# Reshaping a nanobody against a transposase HTH protein

The starting design is a 123-residue nanobody that sits against helices and loops of a transposase IS30-like HTH domain-containing protein, using all three of its CDR loops.

Target sequence: MSGYRYLTLADRQTLEALYLEGDRVQDIADQIGVHVATVYKELKRGETGGLDRNMRREYSATLAQRRLAENFKRRGRKTDEADRSDLAEAVKV

Starting nanobody: EVQLVESGGGLVKPGGSLRLSCAASGRSLSFFSMAWFRQAPGKEREFVSAIEIDDDTEYADSVKGRFTISRDNAKNSLYLQMNSLRAEDTAVYYCAADDMMRDISRPSNVQYWGQGTLVTVSS

The two are predicted to dock like this:
Amino acid sequence: MSGYRYLTLADRQTLEALYLEGDRVQDIADQIGVHVATVYKELKRGETGGLDRNMRREYSATLAQRRLAENFKRRGRKTDEADRSDLAEAVKV
Amino acid sequence: EVQLVESGGGLVKPGGSLRLSCAASGRSLSFFSMAWFRQAPGKEREFVSAIEIDDDTEYADSVKGRFTISRDNAKNSLYLQMNSLRAEDTAVYYCAADDMMRDISRPSNVQYWGQGTLVTVSS
Repeated sequence: MSGYRYLTLADRQTLEALYLEGDRVQDIADQIGVHVATVYKELKRGETGGLDRNMRREYSATLAQRRLAENFKRRGRKTDEADRSDLAEAVKV
Repeated sequence: EVQLVESGGGLVKPGGSLRLSCAASGRSLSFFSMAWFRQAPGKEREFVSAIEIDDDTEYADSVKGRFTISRDNAKNSLYLQMNSLRAEDTAVYYCAADDMMRDISRPSNVQYWGQGTLVTVSS
């Protein structure tokens, strides 16, 4: 259970900022307090299809939140625990 | 830190097959973009194939349909199945990895390289 938790809106915003600064993904995970796997999954969820100024695959926290909300509606009641937590946070924004 | 070690190279006749392996140590490969590159004598290192963290694959046109990239996260290994080999496939083949979400098909984006394994296709 150690090192496992769900991303909040604030976490996504922190991720977006640190990633754009060029931080290593492991260092971002350490700062947010989640497992590195959670950050990689999130980066894929919010990828825009383009490259950022650091020549990395661009991430958007806003796009990630929208996709999470869309996935929840399409899946009905079948909900990943992490996805449900993130969706609840996104709706509050 | 990650160490990559290639194996499976050797001498094979045209039309033959080889399977290359790349074993990783230090960290799990499941969060990496991985690729194979090759370098023939006197030529620049060229992209062969890539596999992304979501298992999407890409192939150079010269190998498409003949080569298959795969990985086994449980064995922390990357593979390249090479079929219908030709003389022009003769090269040192290198395993490559990046965990920064960069385009692995560009050599300048490769974070870790293996030492290479020689493939010779000759009569």

All structures and binding outcomes here are computed predictions, and none has been measured in an experiment. Residues are numbered sequentially along each chain, not by an antibody scheme.

In the binder's CDR3, M101 rests against target Y19, Y40 and L43, M100 and R102 lie against target R56, and D99 forms a salt bridge with target R24. In CDR2, E52 and D54 pair with target R57 and K44, respectively. In CDR1, F31 covers target V36, A37 and Y40, while R27 sits near the like charge of target R24. Each round makes its replacements in the binder, working from the best design so far.

## Round 1: What does M to V at position 101 do?

It gives a far poorer predicted binder and is dropped. The methionine packs against target Y19, Y40 and L43 and shares a backbone hydrogen bond with target R57. With valine, the binder cannot be placed reliably. A short, branched side chain probably cannot reach across this patch.

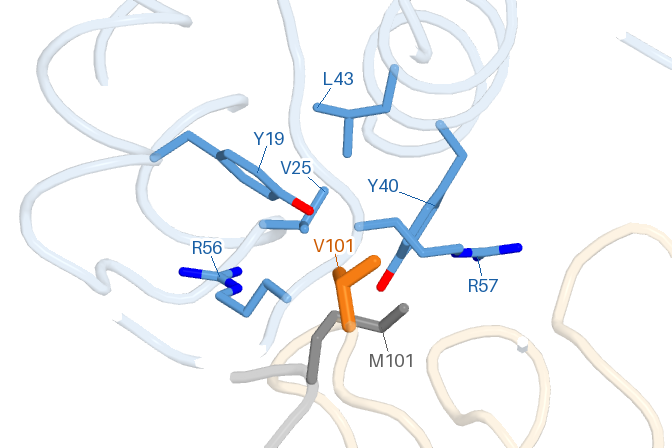
M to V at position 101, with the old side chain in gray, the new one in orange, and target residues including Y19, Y40 and L43 in blue. These views use one predicted model apiece and draw its polar contacts as dashes; a bond that most other predictions lack is treated as absent in the text.

## Round 2: How does R to L at position 102 fare?

The design ranks lower, so arginine stays. Both side chains lie against target M55 and R56, and the contacts of this CDR3 position do not explain the difference.

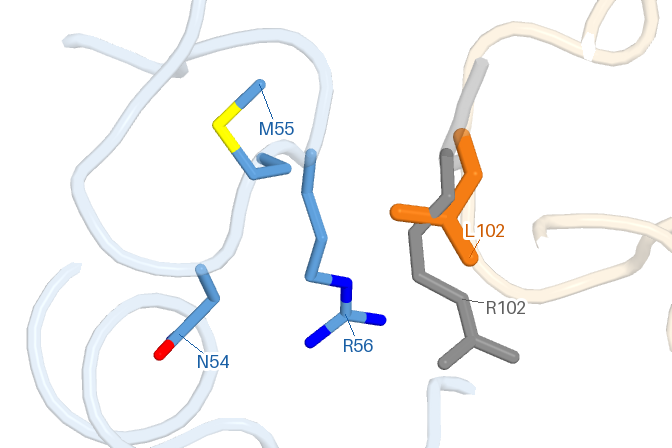
R to L at position 102, beside target N54, M55 and R56.

## Round 3: What follows from D to E at position 99?

The replacement is expected to reduce affinity and is set aside. Glutamate keeps the salt bridge to target R24 and the hydrogen bond from its backbone to target Y40, and the backbone of binder F31 gains a bond to that tyrosine. No lost contact accounts for the result, though the longer side chain may fit less comfortably.

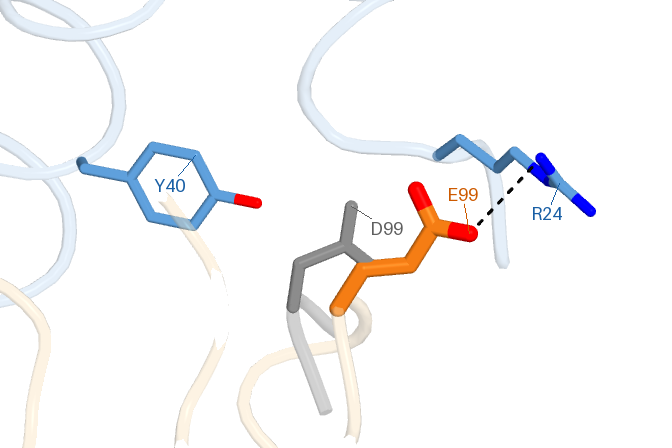
D to E at position 99, with target R24 and Y40.

## Round 4: What about F to L at position 31?

This variant ranks far lower and is discarded. The CDR1 phenylalanine covers target V36, A37 and Y40, whereas leucine leaves the binder without a dependable pose. The ring may help seat this version of the binder, but there are no reliable new contacts to confirm it.

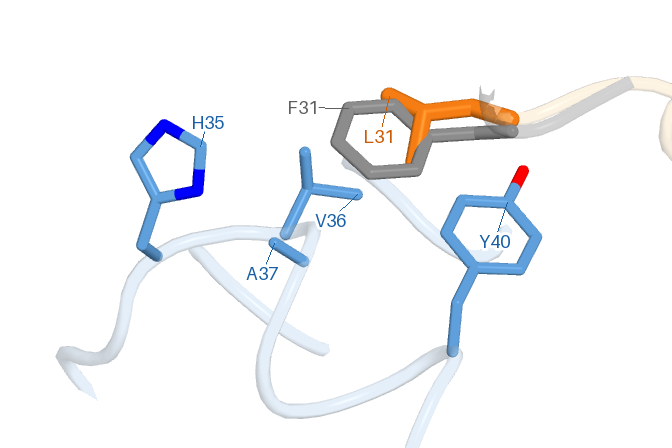
F to L at position 31, laid onto the earlier design's pose near target V36, A37 and Y40.

## Round 5: How does D to Y at position 99 turn out?

It is expected to reduce affinity sharply, and aspartate remains. The aspartate pairs with target R24, while the tyrosine variant has no trustworthy placement. Removing the charge and adding bulk plausibly both hurt, since even glutamate fares worse here.

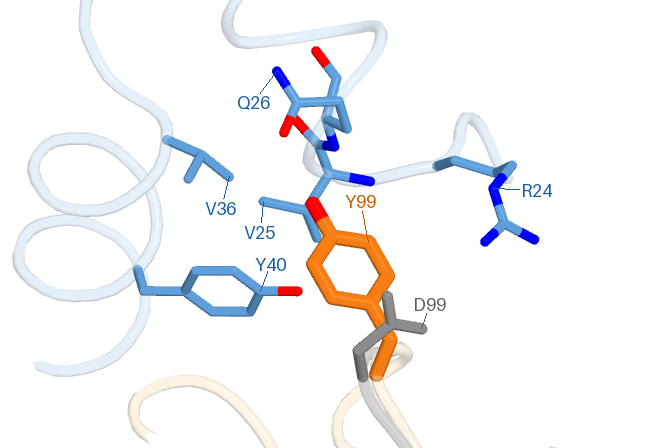
D to Y at position 99, laid onto the earlier design's pose near target R24, Q26 and Y40.

## Round 6: What happens with M to Y at position 101?

The result is a better predicted binder and becomes the best design so far. Tyrosine keeps methionine's packing against target Y19, Y40 and L43 and extends it to K44 and R57. It also hydrogen bonds to target E47 and the backbone of K44, though the backbone bond with R57 goes. A ring tipped with a hydroxyl seems to suit a hydrophobic patch with a polar rim.

Elsewhere, binder R27 gains a hydrogen bond to target Q26, and binder F31 trades packing on target A37 and Y40 for Q26. Binder D99 settles against target R24 but loses its bond to target Y40.

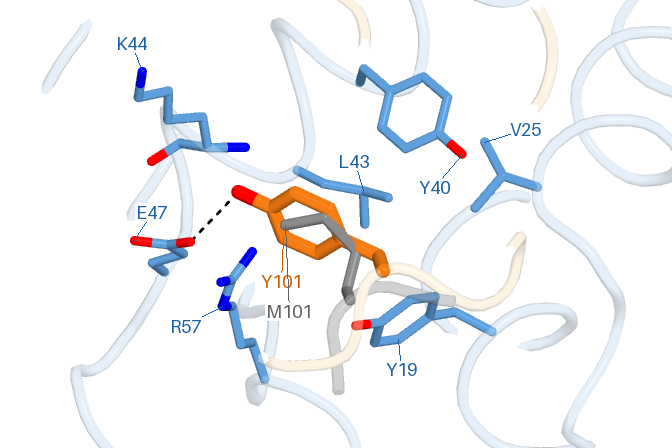
M to Y at position 101, among target Y19, Y40, L43, K44, E47 and R57.

## Round 7: What comes of M to E at position 100, Y to G at 101 and R to N at 106?

Together they rank far lower, and none is kept. Beforehand, binder M100 lies along target G22, D23, R24 and R56, binder Y101 fills its patch, and binder R106 only grazes target L51. Afterward, the pose is uncertain. Losing the tyrosine ring is a likely cause, but these CDR3 replacements cannot be judged separately.

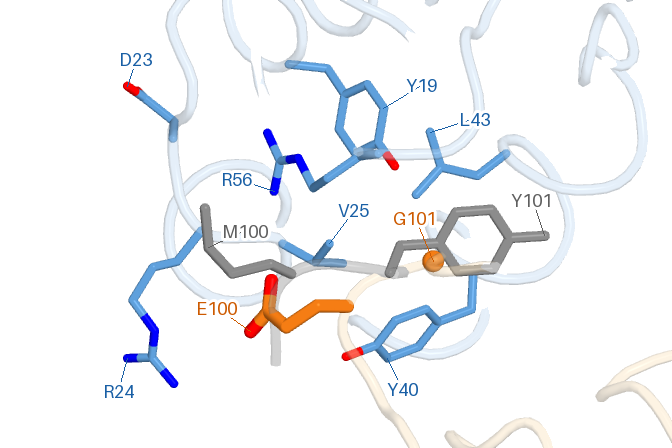
M to E at position 100 and Y to G at 101, near target Y19, R24, Y40 and R56.

## Round 8: How do E to Y at position 52, D to W at 54 and D to Q at 103 fare?

They make a poorer predicted binder and are not carried forward. The CDR2 acids give up their salt bridges to target R57 and K44. Instead, the tyrosine leans on target R57 and the tryptophan on target Y40, K41 and K44. Binder position 103, previously just brushing target R57, now meets target L51 and the backbone of M55.

Although binder D56 picks up a salt bridge to target R57, the new contacts apparently do not repay the lost charge pairs.

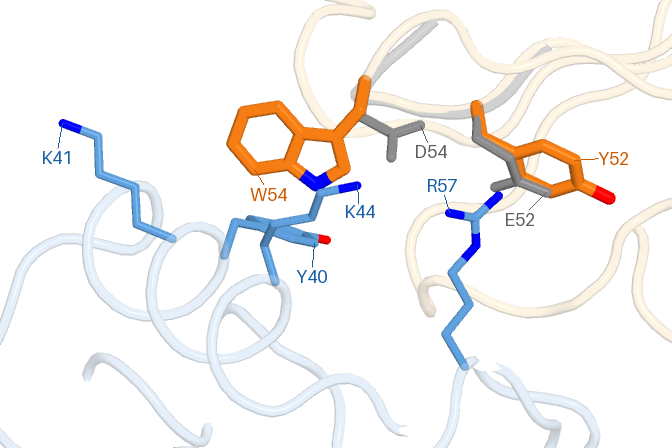
D to W at position 54 and E to Y at 52, with the old binder laid onto the new pose by target Y40, K41, K44 and R57.

## Round 9: What is the effect of R to K at position 27?

The design ranks lower, and arginine is retained. Lysine still puts a positive charge near target R24 but lacks arginine's hydrogen bond to target Q26. Binder F31, D99 and M100 also lose some packing, which suggests that arginine helps steady this edge of the interface.

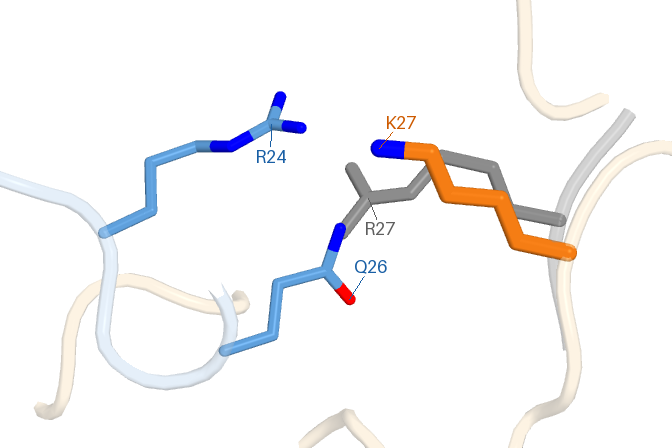
R to K at position 27, beside target R24 and Q26.

## Round 10: Where does M to F at position 100 lead?

It is expected to reduce affinity, so methionine stays. Phenylalanine keeps the contacts with target R24 and R56 but loses those with G22 and D23, and binder D99 loses a backbone hydrogen bond with target V25. A flexible chain probably follows this target loop better than a rigid ring.

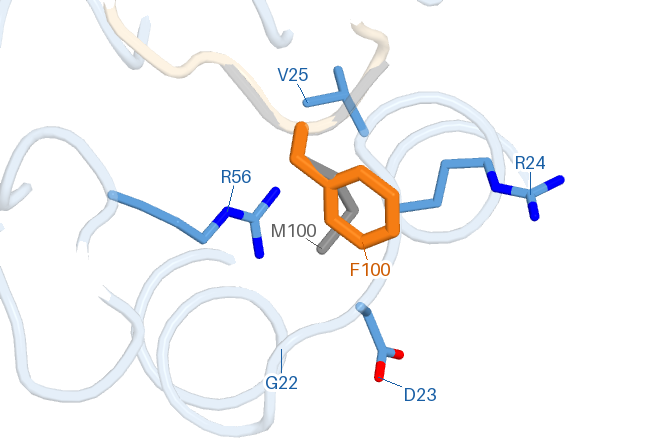
M to F at position 100, with target G22, D23, R24, V25 and R56.

## Round 11: What do R to L at position 27 and R to Y at 102 do?

The pair ranks lower and is dropped. Leucine removes the like charge near target R24, but also the bond to target Q26, and makes no lasting contact. Tyrosine keeps arginine's packing on target R56 and adds target M55, plus a bond from its backbone to target R57. The loss at position 27 may outweigh these gains, though neither replacement is tested alone.

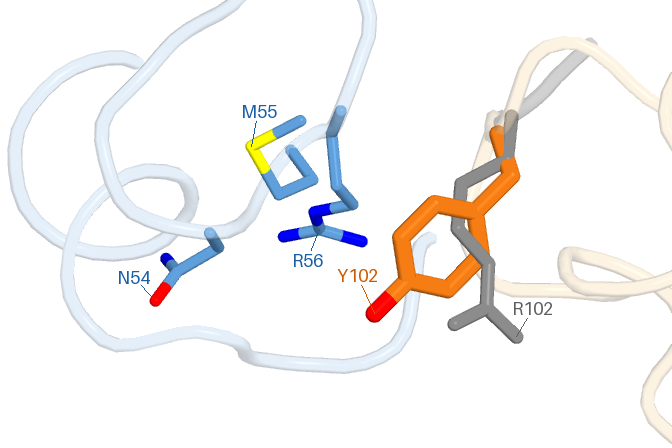
R to Y at position 102, beside target N54, M55 and R56.

## Round 12: How does S to N at position 33 play out?

It is expected to enhance affinity and is carried forward. The CDR1 serine has no consistent contact, and asparagine only brushes target Y40 and R57. The benefit may be indirect: binder E52 gains a salt bridge with target K44, and the backbone of binder Y101 gains a hydrogen bond to target R57.

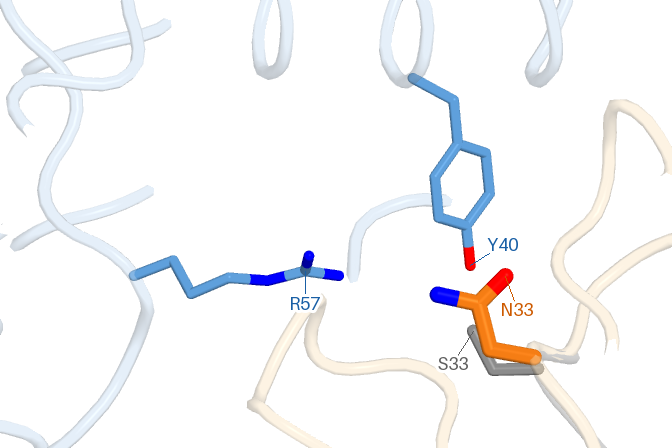
S to N at position 33, near target Y40 and R57.

## Round 13: What about Y to D at position 101?

This is a far poorer predicted binder, so tyrosine stays. Aspartate hydrogen bonds to target Y19, pairs with R57 and touches V25 and Y40, but gives up the ring's packing on target Y19, L43 and K44 and its bond to E47. A small charged group probably leaves the patch underfilled and is costly to shield from water.

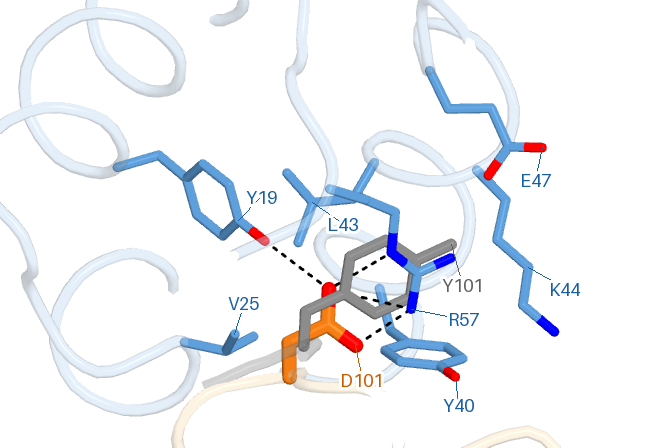
Y to D at position 101, among target Y19, V25, Y40, L43 and R57.

## Round 14: What results from F to D at position 31 and D to T at 56?

The pair ranks higher and gives the new best design so far. Binder position 31 stops packing against target Q26 and V36 but keeps its backbone bond to target Y40. In CDR2, position 56 exchanges a salt bridge with target K44 for a hydrogen bond.

These contacts do not explain the gain, and neither replacement can take sole credit. Despite round 4, phenylalanine is dispensable here, perhaps because its packing has already shifted in round 6.

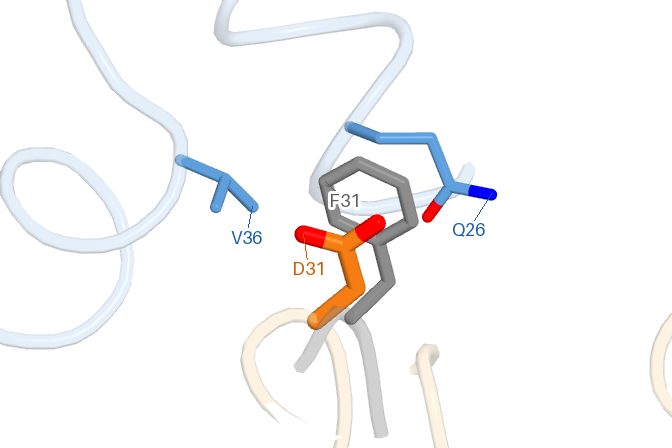
F to D at position 31, with target Q26 and V36.

## Round 15: What happens with S to D at position 30, I to M at 53 and D to G at 55?

The combination is a better predicted binder, and all three are kept. Binder position 30 skims target V36 before, and both V36 and Y40 after. Methionine, like isoleucine, rests on target A37 and Y40, while binder position 55 has no stable contact either way.

The clearer changes lie elsewhere: binder D31 and D99 now pack against target Q26, and binder R102 bonds to the backbone of target N54. The loops may be settling more favorably, though which replacement is responsible is unknown.

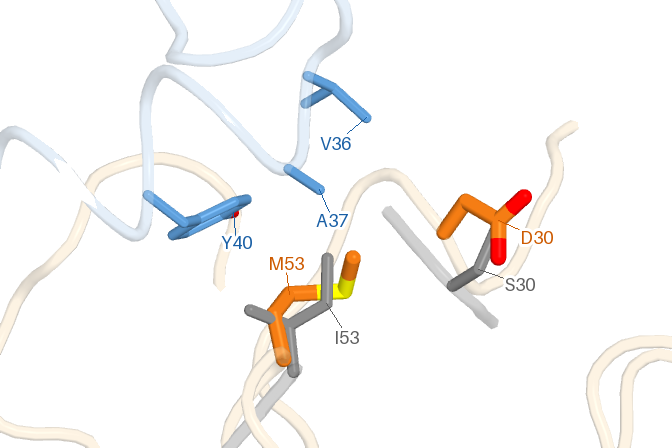
I to M at position 53 and S to D at 30, near target V36, A37 and Y40.

## Round 16: How do E to Y at position 52, T to S at 56 and Y to F at 101 turn out?

They are expected to reduce affinity greatly and are discarded. Binder position 52 trades its salt bridges with target K44 and R57 for packing on target Y40, and serine loses threonine's bond to target K44. Phenylalanine preserves the packing at position 101 but not the hydrogen bonds to target E47 and R57. Binder D54 also loses its pairing with target K44. The combined loss of polar contacts is the likely cause.

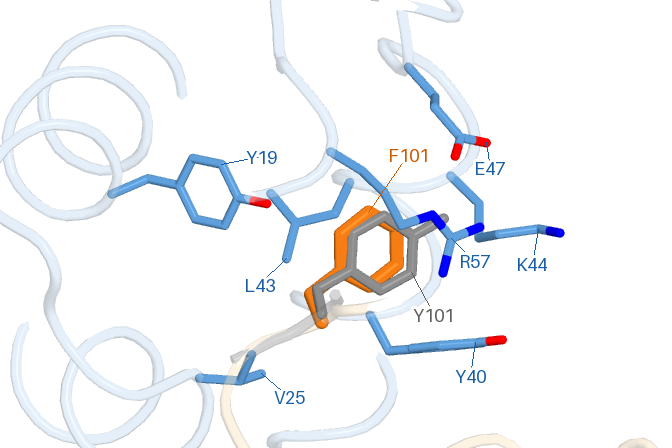
Y to F at position 101, among target Y19, Y40, L43, K44, E47 and R57.

## What does this target want from a binder?

The best design overall comes from round 15 and carries the replacements of rounds 6, 12, 14 and 15. It ranks far higher than the start, and its interface is predicted with confidence.

Final nanobody: EVQLVESGGGLVKPGGSLRLSCAASGRSLDDFNMAWFRQAPGKEREFVSAIEMDGTTEYADSVKGRFTISRDNAKNSLYLQMNSLRAEDTAVYYCAADDMYRDISRPSNVQYWGQGTLVTVSS

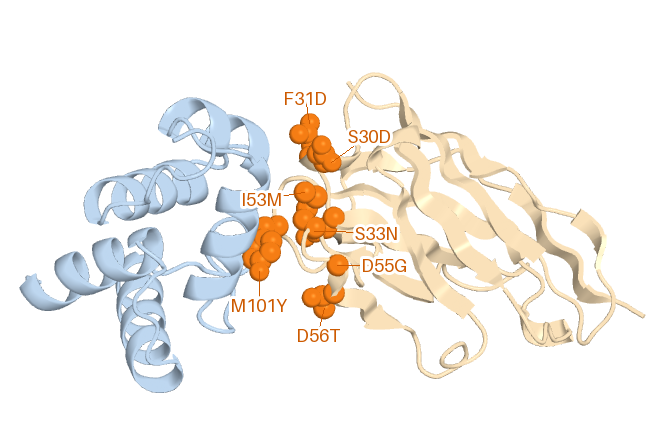
The final complex, with the target in pale blue, the binder in pale orange and the side chains that differ from the start as orange spheres.

The predictions favor a CDR3 built around tyrosine at position 101, its ring against target Y19, Y40 and L43 and its hydroxyl within reach of target E47. Beside it, they favor a short acid at 99 by target R24 and Q26, a flexible methionine at 100, and arginine at 102 along target R56.

In CDR2, they favor acids at 52 and 54 facing the basic patch of target K44 and R57. In CDR1, they favor arginine at 27 bonding to target Q26, and asparagine at 33. Binder D31 with T56, and D30 with M53 and G55, are supported only as groups.

The predictions argue against small side chains at binder position 101, larger ones at 99, phenylalanine at 100, and combinations that trade the CDR2 salt bridges for aromatic packing. Leucine at 31 or 102 also fares poorly in the starting design.